# Shaping a minibinder for a biotin carrier protein

A lysine flanked by methionines marks one edge of this binding site. The target was the biotin carboxyl carrier protein subunit of acetyl-CoA carboxylase from the Bacteroidota/Chlorobiota group, whose family carries biotin on just such a lysine. The binder was a 70-residue, three-helix miniprotein.

Target: MRGYAYRARVLRDQHHQLVAILESSPAMQTRVVKVTAPMPGLLKSIIAADGEHVAKGQVLFTLEAMKMENSIAAPHAGTVRNLTAKEGLAVEKGAPLCVIEPA

Starting binder: SDFFLEWAREDLAGSGKSPEELRADIEEEQARFERMVANGEEGLTPRSIAFNERWFAALWRALEEMEAAQ

Computed backbone of the complex, before any changes:
Amino acid sequence: MRGYAYRARVLRDQHHQLVAILESSPAMQTRVVKVTAPMPGLLKSIIAADGEHVAKGQVLFTLEAMKMENSIAAPHAGTVRNLTAKEGLAVEKGAPLCVIEPA
Amino acid sequence: SDFFLEWAREDLAGSGKSPEELRADIEEEQARFERMVANGEEGLTPRSIAFNERWFAALWRALEEMEAAQ
């Protein structure tokens, strides 16, 4: 708390401390690994379920791009959360699909 | 140079479906998308909505091209 308000003011004035504020915020204390679309495509299948425990490399989604089906695998072991992906919709590169909450 | 139109052309051509079947599919999927937007479904941001609106527009243009080529 002692440094939090100070860092926020410095960032507003100088833009040099954005990373420090993000690192000190309560939201950054939650460690999640984001799973995003690696390219634009049609989200064909959601294989993972919200709340499911997955292993690193386990396939979570399939994305159709460039006439090829691409598998999107878990980058880390953990629990699937925030499963916001919707089957049948187009997603752009970087679109959030879910997060992985490490054990 | 239109990424969406090229993508839609490839998608429809690769489906193996008739233009009539494709029309029905596009109508159904677009209606589903519009219901999701109206319901405020989690995960549909203004950016993703705009992206999908461009996708459906491209699908209709590509279908019209297929129909005209018959």
């Amino acid at each position: 708390m002692r440094g939090y308000a100070y860092r926020a003011r410095v960032l507003r004035d100088q833009h040099h401390q954005l990373v420090a504020i993000l690192e000190s915020s309560p939201a950054m204390q939650t460690r999640v690994v984001k799973v995003t679309a690696p390219m634009p495509g049609l989200l064909k299948s959601i294989i993972a379920a919200d709340g499911e425990h997955v292993a690193k490399g386990q396939v979570l989604f399939t994305l159709e791009a460039m006439k090829m089906e691409n598998s999107i695998a878990a980058p880390h072991a953990g629990t699937v959360r925030n499963l916001t992906a919707k089957e049948g919709l187009a997603v752009e590169k970087g679109a959030p699909l879910c997060v992985i909450e490490p054990a | 140079s239109d990424f969406f139109l090229e993508w839609a052309r490839e998608d429809l051509a690769g489906s193996g479906k008739s233009p009539e079947e494709l029309r029905a599919d596009i109508e159904e999927e677009q209606a589903r998308f519009e219901r999701m937007v109206a319901n405020g479904e989690e995960g549909l941001t203004p950016r993703s909505i705009a992206f999908n609106e461009r996708w459906f527009a491209a699908l209709w243009r590509a279908l019209e091209e297929m129909e005209a080529a018959q």

The site ran across the target's strand residues Gly41, Leu42, Glu64 and Gly88 to Val91, bordered by loops bearing Pro40, Lys67, Thr84, Lys86, Glu87 and Glu92. Every structure and binding effect here was computed, and none was measured. Each mutant was made from the current lead, initially the starting binder, and compared with it.

## 1. Binder Trp7 and Arg32

Changing tryptophan 7 to glutamate and arginine 32 to tyrosine made predicted affinity fall steeply. In helix 1, Trp7 had rested on the target's Gly41 and Leu42, while Arg32 in helix 2 had hydrogen-bonded to the backbone of its Glu87. No reliable binding arrangement emerged. A charge against a nonpolar patch and the loss of arginine's reach were both plausible causes.

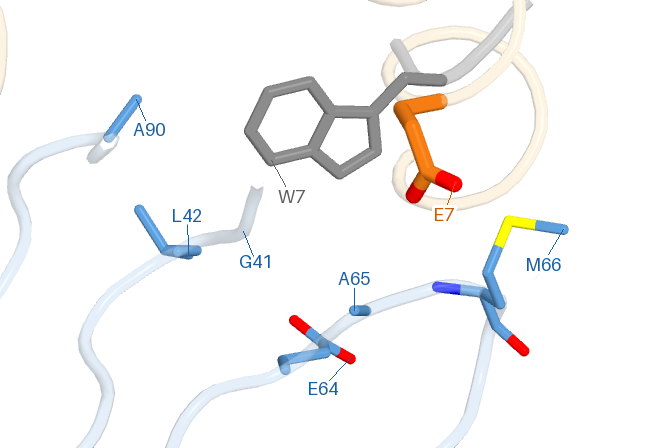
Tryptophan 7 to glutamate near the target's Gly41 and Leu42, with the old side chain gray, the new one orange and target residues blue. In every panel, a dashed line is a polar contact in that particular model; only those that persist from model to model count as bonds in the text.

## 2. Binder Ser48

Serine 48 to phenylalanine was predicted to be very harmful. This helix 3 serine had made no consistent contact with the target, yet the mutant could not be docked with confidence. Lost contacts could not explain that, though the large ring may have crowded nearby residues.

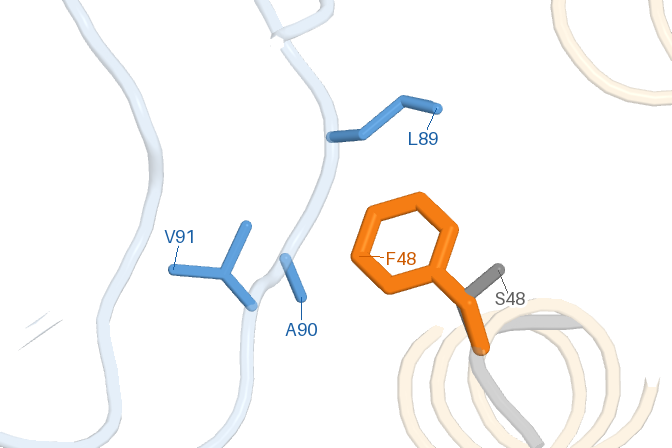
Serine 48 to phenylalanine, with the target's Leu89, Ala90 and Val91.

## 3. Binder Glu10, Phe33 and Phe51

With glutamate 10 to leucine, phenylalanine 33 to glutamine and phenylalanine 51 to aspartate, the design was predicted to bind far worse. Glu10 had lain against the target's Lys67, Phe33 against its Leu89, and Phe51, in helix 3, across its Ala90, Val91 and Glu92. The mutant's placement was uncertain. Making both rings polar probably stripped away hydrophobic packing, though no edit could be blamed individually.

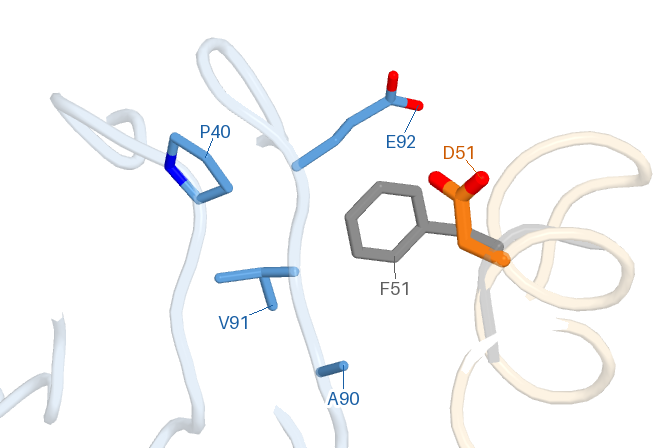
Phenylalanine 51 to aspartate beside the target's Ala90, Val91 and Glu92.

## 4. Binder Gly43

Glycine 43 to alanine came out far behind in the prediction. The glycine, in the loop between helices 2 and 3, had only grazed the target's Thr84, but adding a methyl group left no dependable model of the complex. Glycine permits backbone angles that other residues resist, and the loop may have needed that freedom.

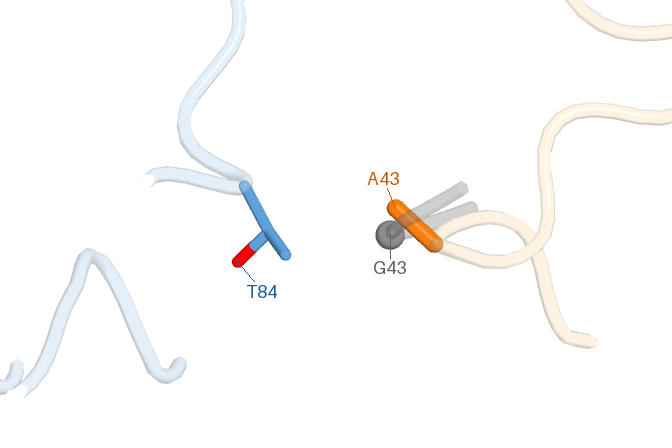
Glycine 43 to alanine near the target's Thr84.

## 5. Binder Glu10 and Phe51

Glutamate 10 to serine, paired with phenylalanine 51 to methionine, was expected to hurt badly. The edits removed an acid beside the target's Lys67 and a flat ring from its Ala90 to Glu92 stretch. The binder found no convincing position, and either loss could have contributed.

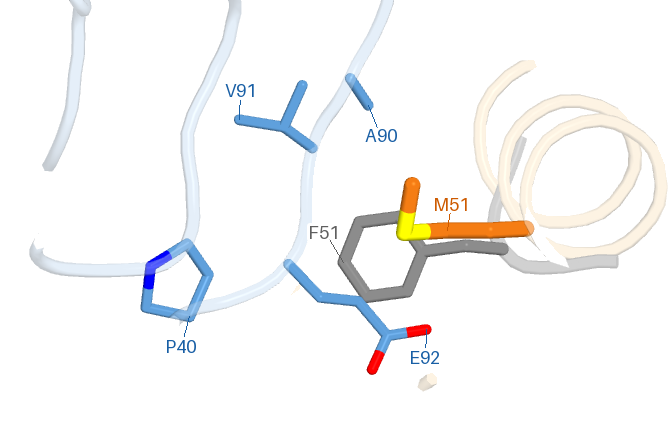
Phenylalanine 51 to methionine, with the target's Pro40, Ala90, Val91 and Glu92.

## 6. Binder Glu10, Glu29 and Gln30

Predicted affinity rose with glutamate 10 to aspartate, glutamate 29 to aspartate and glutamine 30 to glutamate. Asp10 still lay against the target's Lys67, keeping a negative charge there on a shorter side chain. In helix 2, position 29 lost its faint touch on the target's Gly88, and position 30 stayed out of steady contact. The contacts did not explain the gain, but all three edits went into the current lead.

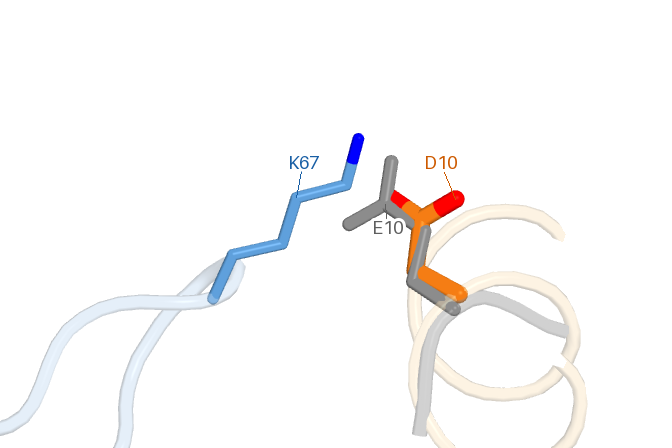
Glutamate 10 to aspartate beside the target's Lys67.

## 7. Binder Leu44 and Phe51

The mutant combining leucine 44 to methionine with phenylalanine 51 to methionine was predicted to bind much worse. The loop residue Leu44 had brushed the target's Leu89, and Phe51 had covered the neighboring Ala90 to Glu92. No trustworthy complex emerged. Both replacements stayed hydrophobic, suggesting that shape mattered as well.

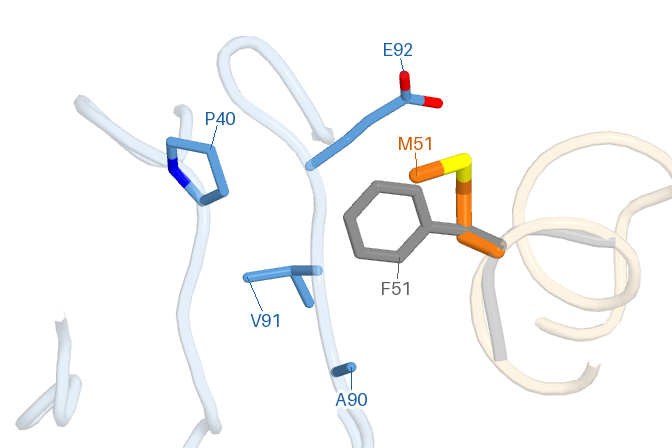
Phenylalanine 51 to methionine near the target's Ala90, Val91 and Glu92.

## 8. Binder Phe4 and Trp7

Phenylalanine 4 to leucine and tryptophan 7 to methionine together came out ahead in the prediction. Position 4 had no stable target contact before or after. Met7 kept the contact with the target's Gly41 but gave up the one with its Leu42. Smaller side chains may have let helix 1 settle more comfortably, though neither edit was tested alone. Both joined the current lead.

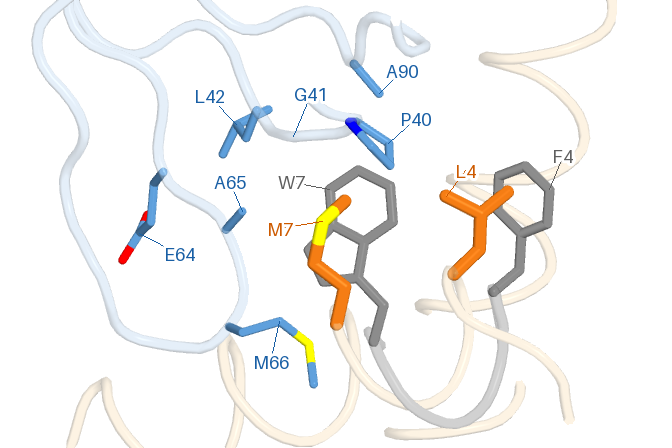
Tryptophan 7 to methionine and phenylalanine 4 to leucine, with the target's Pro40, Gly41 and Leu42.

## 9. Binder Asp10, Gly43 and Arg47

Aspartate 10 to alanine, glycine 43 to aspartate and arginine 47 to isoleucine sent predicted affinity sharply down. Asp10 had met the target's Lys67, and Arg47 in helix 3 had formed a salt bridge with its Glu92. Both charges vanished along with the loop glycine, so the unresolved docking had several possible causes.

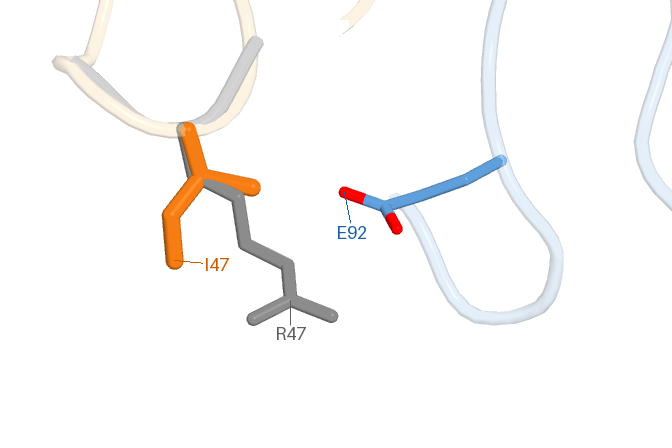
Arginine 47 to isoleucine near the target's Glu92.

## 10. Binder Phe3, Met7 and Glu42

The combination of phenylalanine 3 to tyrosine, methionine 7 to tryptophan and glutamate 42 to proline was predicted to be highly harmful. The binder shifted on the target. Phe3 had sat against the target's Pro40 and Met66, whereas Tyr3 only skimmed Pro40 and Glu92. Position 7 left the target's Gly41 for Met39, Pro40 and Met66. In the binder's loop, Pro42 kept the backbone hydrogen bond to the target's Lys86.

New contacts appeared, including a salt bridge from binder Asp29 to target Lys44, but Asp10 came away from the target's Lys67 and Arg47 stopped packing on its Glu92. Extra bulk on helix 1 may have forced the move.

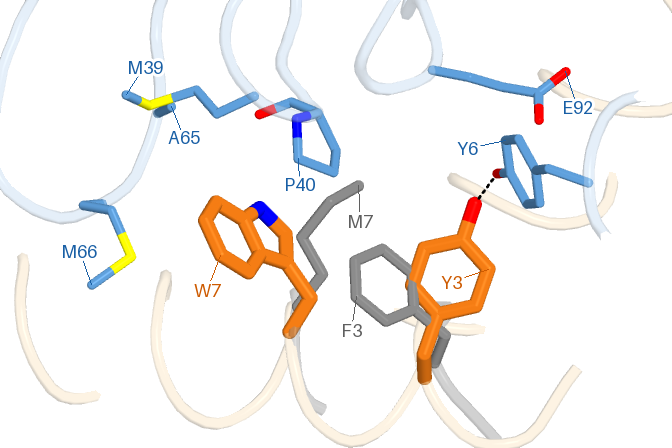
Methionine 7 to tryptophan and phenylalanine 3 to tyrosine, with the target's Met39, Pro40 and Met66.

## 11. Binder Trp55

On its own, tryptophan 55 to methionine was expected to hurt severely. Trp55 in helix 3 had pressed against the target's Ala90, and without it the binding arrangement became doubtful. A residue as small as alanine leaves room that a broad ring probably filled better than a thin, flexible chain.

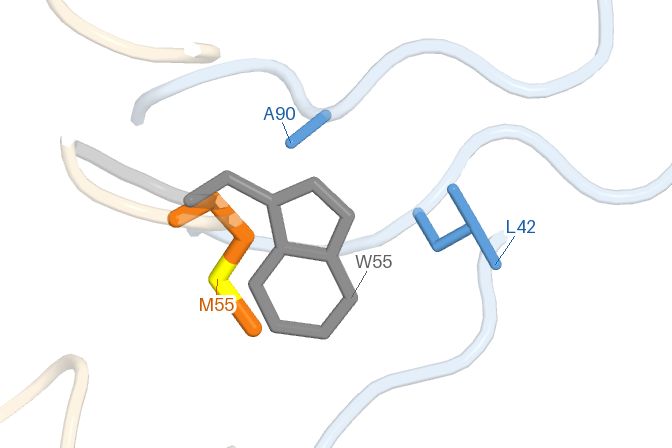
Tryptophan 55 to methionine beside the target's Leu42 and Ala90.

## 12. Binder Arg47

Arginine 47 to lysine lowered predicted affinity. Lys47 still leaned on the target's Glu92, but the salt bridge was gone. Arginine's longer, forked tip may have reached the carboxylate more easily in this design.

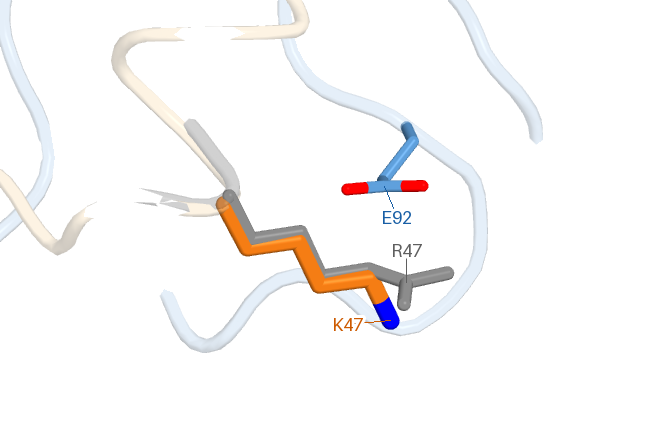
Arginine 47 to lysine next to the target's Glu92.

## 13. Binder Asp11

Aspartate 11 to histidine was predicted to be helpful. Asp11 in helix 1 had put a negative charge close to the target's Glu64, whereas His11 packed against that glutamate and hydrogen-bonded to it. Trading repulsion for attraction was the likely benefit. Binder Trp55 also gained contact with the target's Leu42, while Phe3 lost touch with its Met66. This mutant became the current lead.

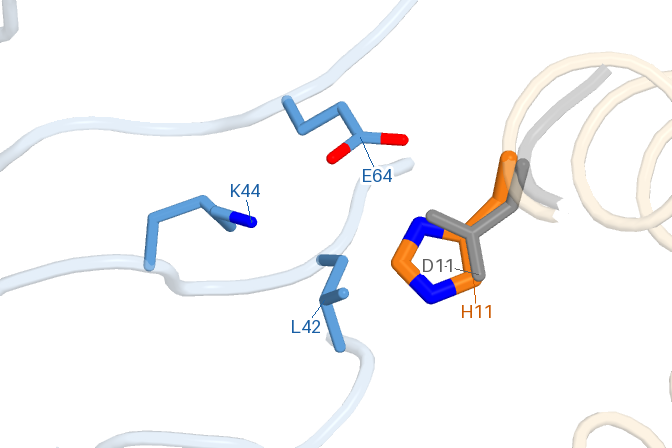
Aspartate 11 to histidine, with the target's Leu42, Lys44 and Glu64.

## 14. Binder Arg47

Tried with His11 in place, arginine 47 to lysine was predicted to be harmless, leaving binding about level. The salt bridge to the target's Glu92 again disappeared, and Lys47 hardly reached that residue. The bridge's value seemed to depend on the surrounding design, for reasons the contacts did not reveal. The current lead kept arginine.

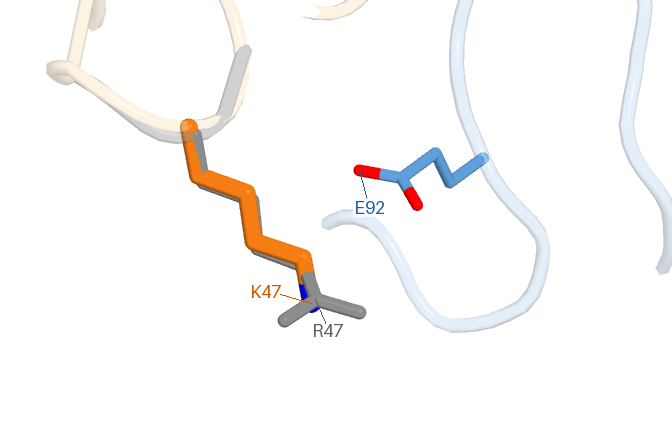
Arginine 47 to lysine, shown with the target's Glu92.

## 15. Binder Gly43 and Phe51

Glycine 43 to leucine plus phenylalanine 51 to leucine finished far behind in the prediction. Leu43 packed against the target's Thr84, Leu51 retained the ring's partners, and His11 picked up the target's Leu42. However, the binder's loop lost both Glu41's salt bridge and Glu42's backbone hydrogen bond to the target's Lys86, and binder Asn52 slipped off its Leu89. That pattern fitted a loop distorted without its glycine, although Leu51 may have shared the cost.

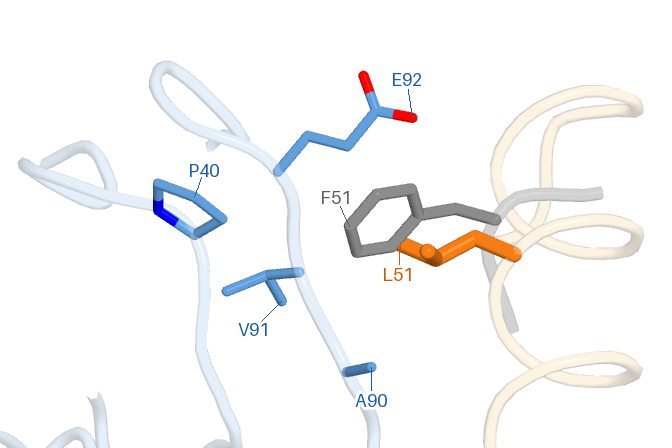
Phenylalanine 51 to leucine beside the target's Ala90, Val91 and Glu92.

## 16. Binder Phe33, Gly43 and Phe51

Predicted affinity plunged with phenylalanine 33 to threonine, glycine 43 to tryptophan and phenylalanine 51 to tryptophan. The edits shrank the side chain covering the target's Leu89 and added bulk by its Thr84 and Ala90. No credible complex resulted. Since replacing Gly43 had already been costly alone, this said little about tryptophan at position 51.

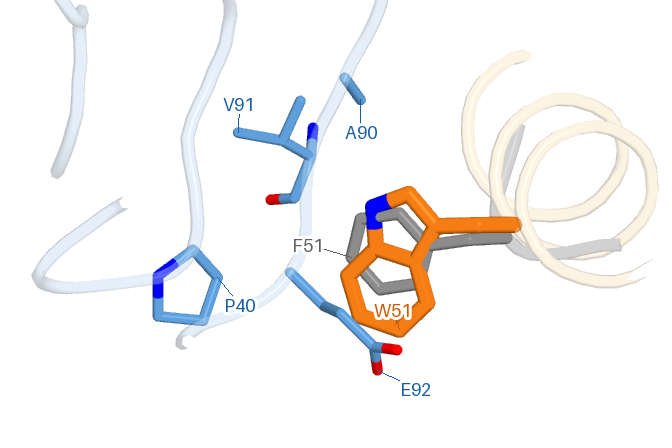
Phenylalanine 51 to tryptophan, with the target's Pro40, Ala90, Val91 and Glu92.

## 17. Binder Asp10, Arg32 and Leu44

A mutant carrying aspartate 10 to methionine, arginine 32 to histidine and leucine 44 to tyrosine was predicted to bind far worse. It lacked the acid by the target's Lys67, had a shorter donor facing the backbone of its Glu87, and bore a larger residue near its Leu89. Its position on the target was unclear, and the effects could not be separated.

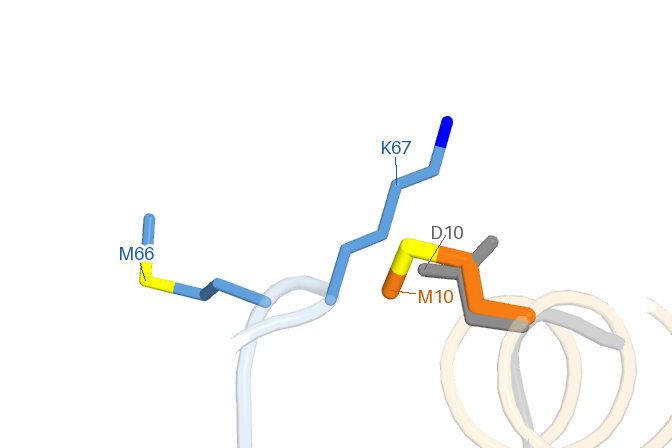
Aspartate 10 to methionine near the target's Met66 and Lys67.

## 18. Binder Phe51

Phenylalanine 51 to methionine, this time alone, came out behind in the prediction. Met51 still touched the target's Ala90, Val91 and Glu92. Binder His11 gained the target's Leu42, but Met36 in helix 2 lost its Leu89. A rigid ring probably suited this surface better. The loss was milder than in mutants 5 and 7, hinting that their companion edits also hurt, though they were built on earlier leads.

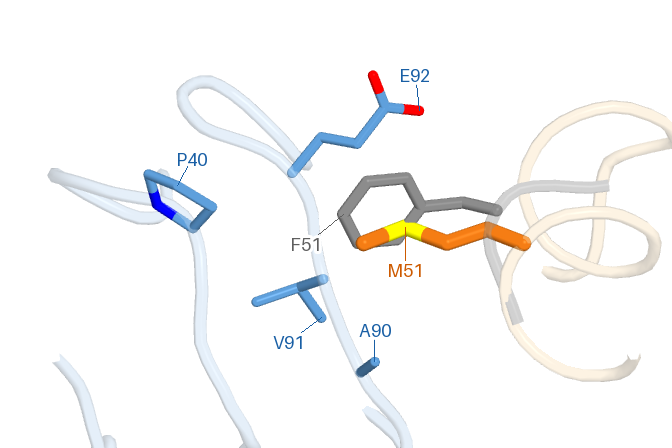
Phenylalanine 51 to methionine against the target's Ala90, Val91 and Glu92.

## What this target wants

The best design was mutant 13, which carried Leu4, Met7, Asp10, His11, Asp29 and Glu30. It was predicted to bind far better than the starting binder, with a confidently modelled interface.

Final binder: SDFLLEMARDHLAGSGKSPEELRADIEEDEARFERMVANGEEGLTPRSIAFNERWFAALWRALEEMEAAQ

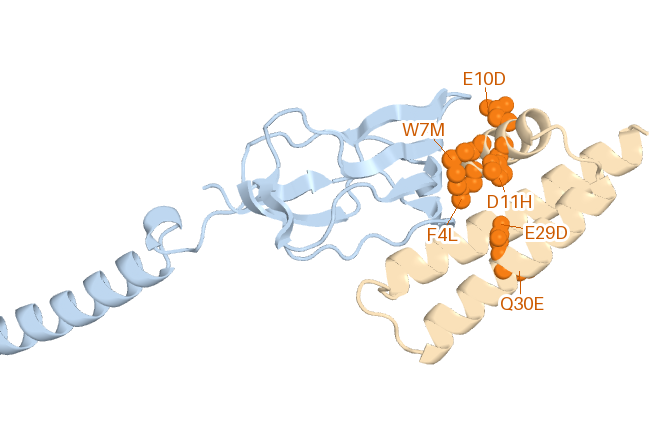
The whole final complex, with the target pale blue, the binder pale orange and side chains that differ from the start as orange spheres.

The predictions favored hydrophobic cover along the target's Leu89 to Val91 strand, supplied by the binder's Phe33, Met36, Phe51 and Trp55, with Asn52 hydrogen-bonding to the strand's backbone. The rings at 51 and 55 each outperformed methionine. On helix 1, Phe3 and Met7 covered the target's Pro40 and Gly41.

Around that core, the predictions favored a hydrogen-bond partner such as histidine at binder position 11, facing the target's Glu64. Every lead also kept an acid at 10 by the target's Lys67, Arg32 at its Glu87 backbone and Glu41 at its Lys86, though none of these was tested alone. Opposite the target's Glu92, arginine at 47 was safer than lysine.

The things to avoid, as predicted, were a negative charge at binder position 11, a bulky ring at 48, loss of the rings at 51 or 55, and replacement of the loop's Gly43.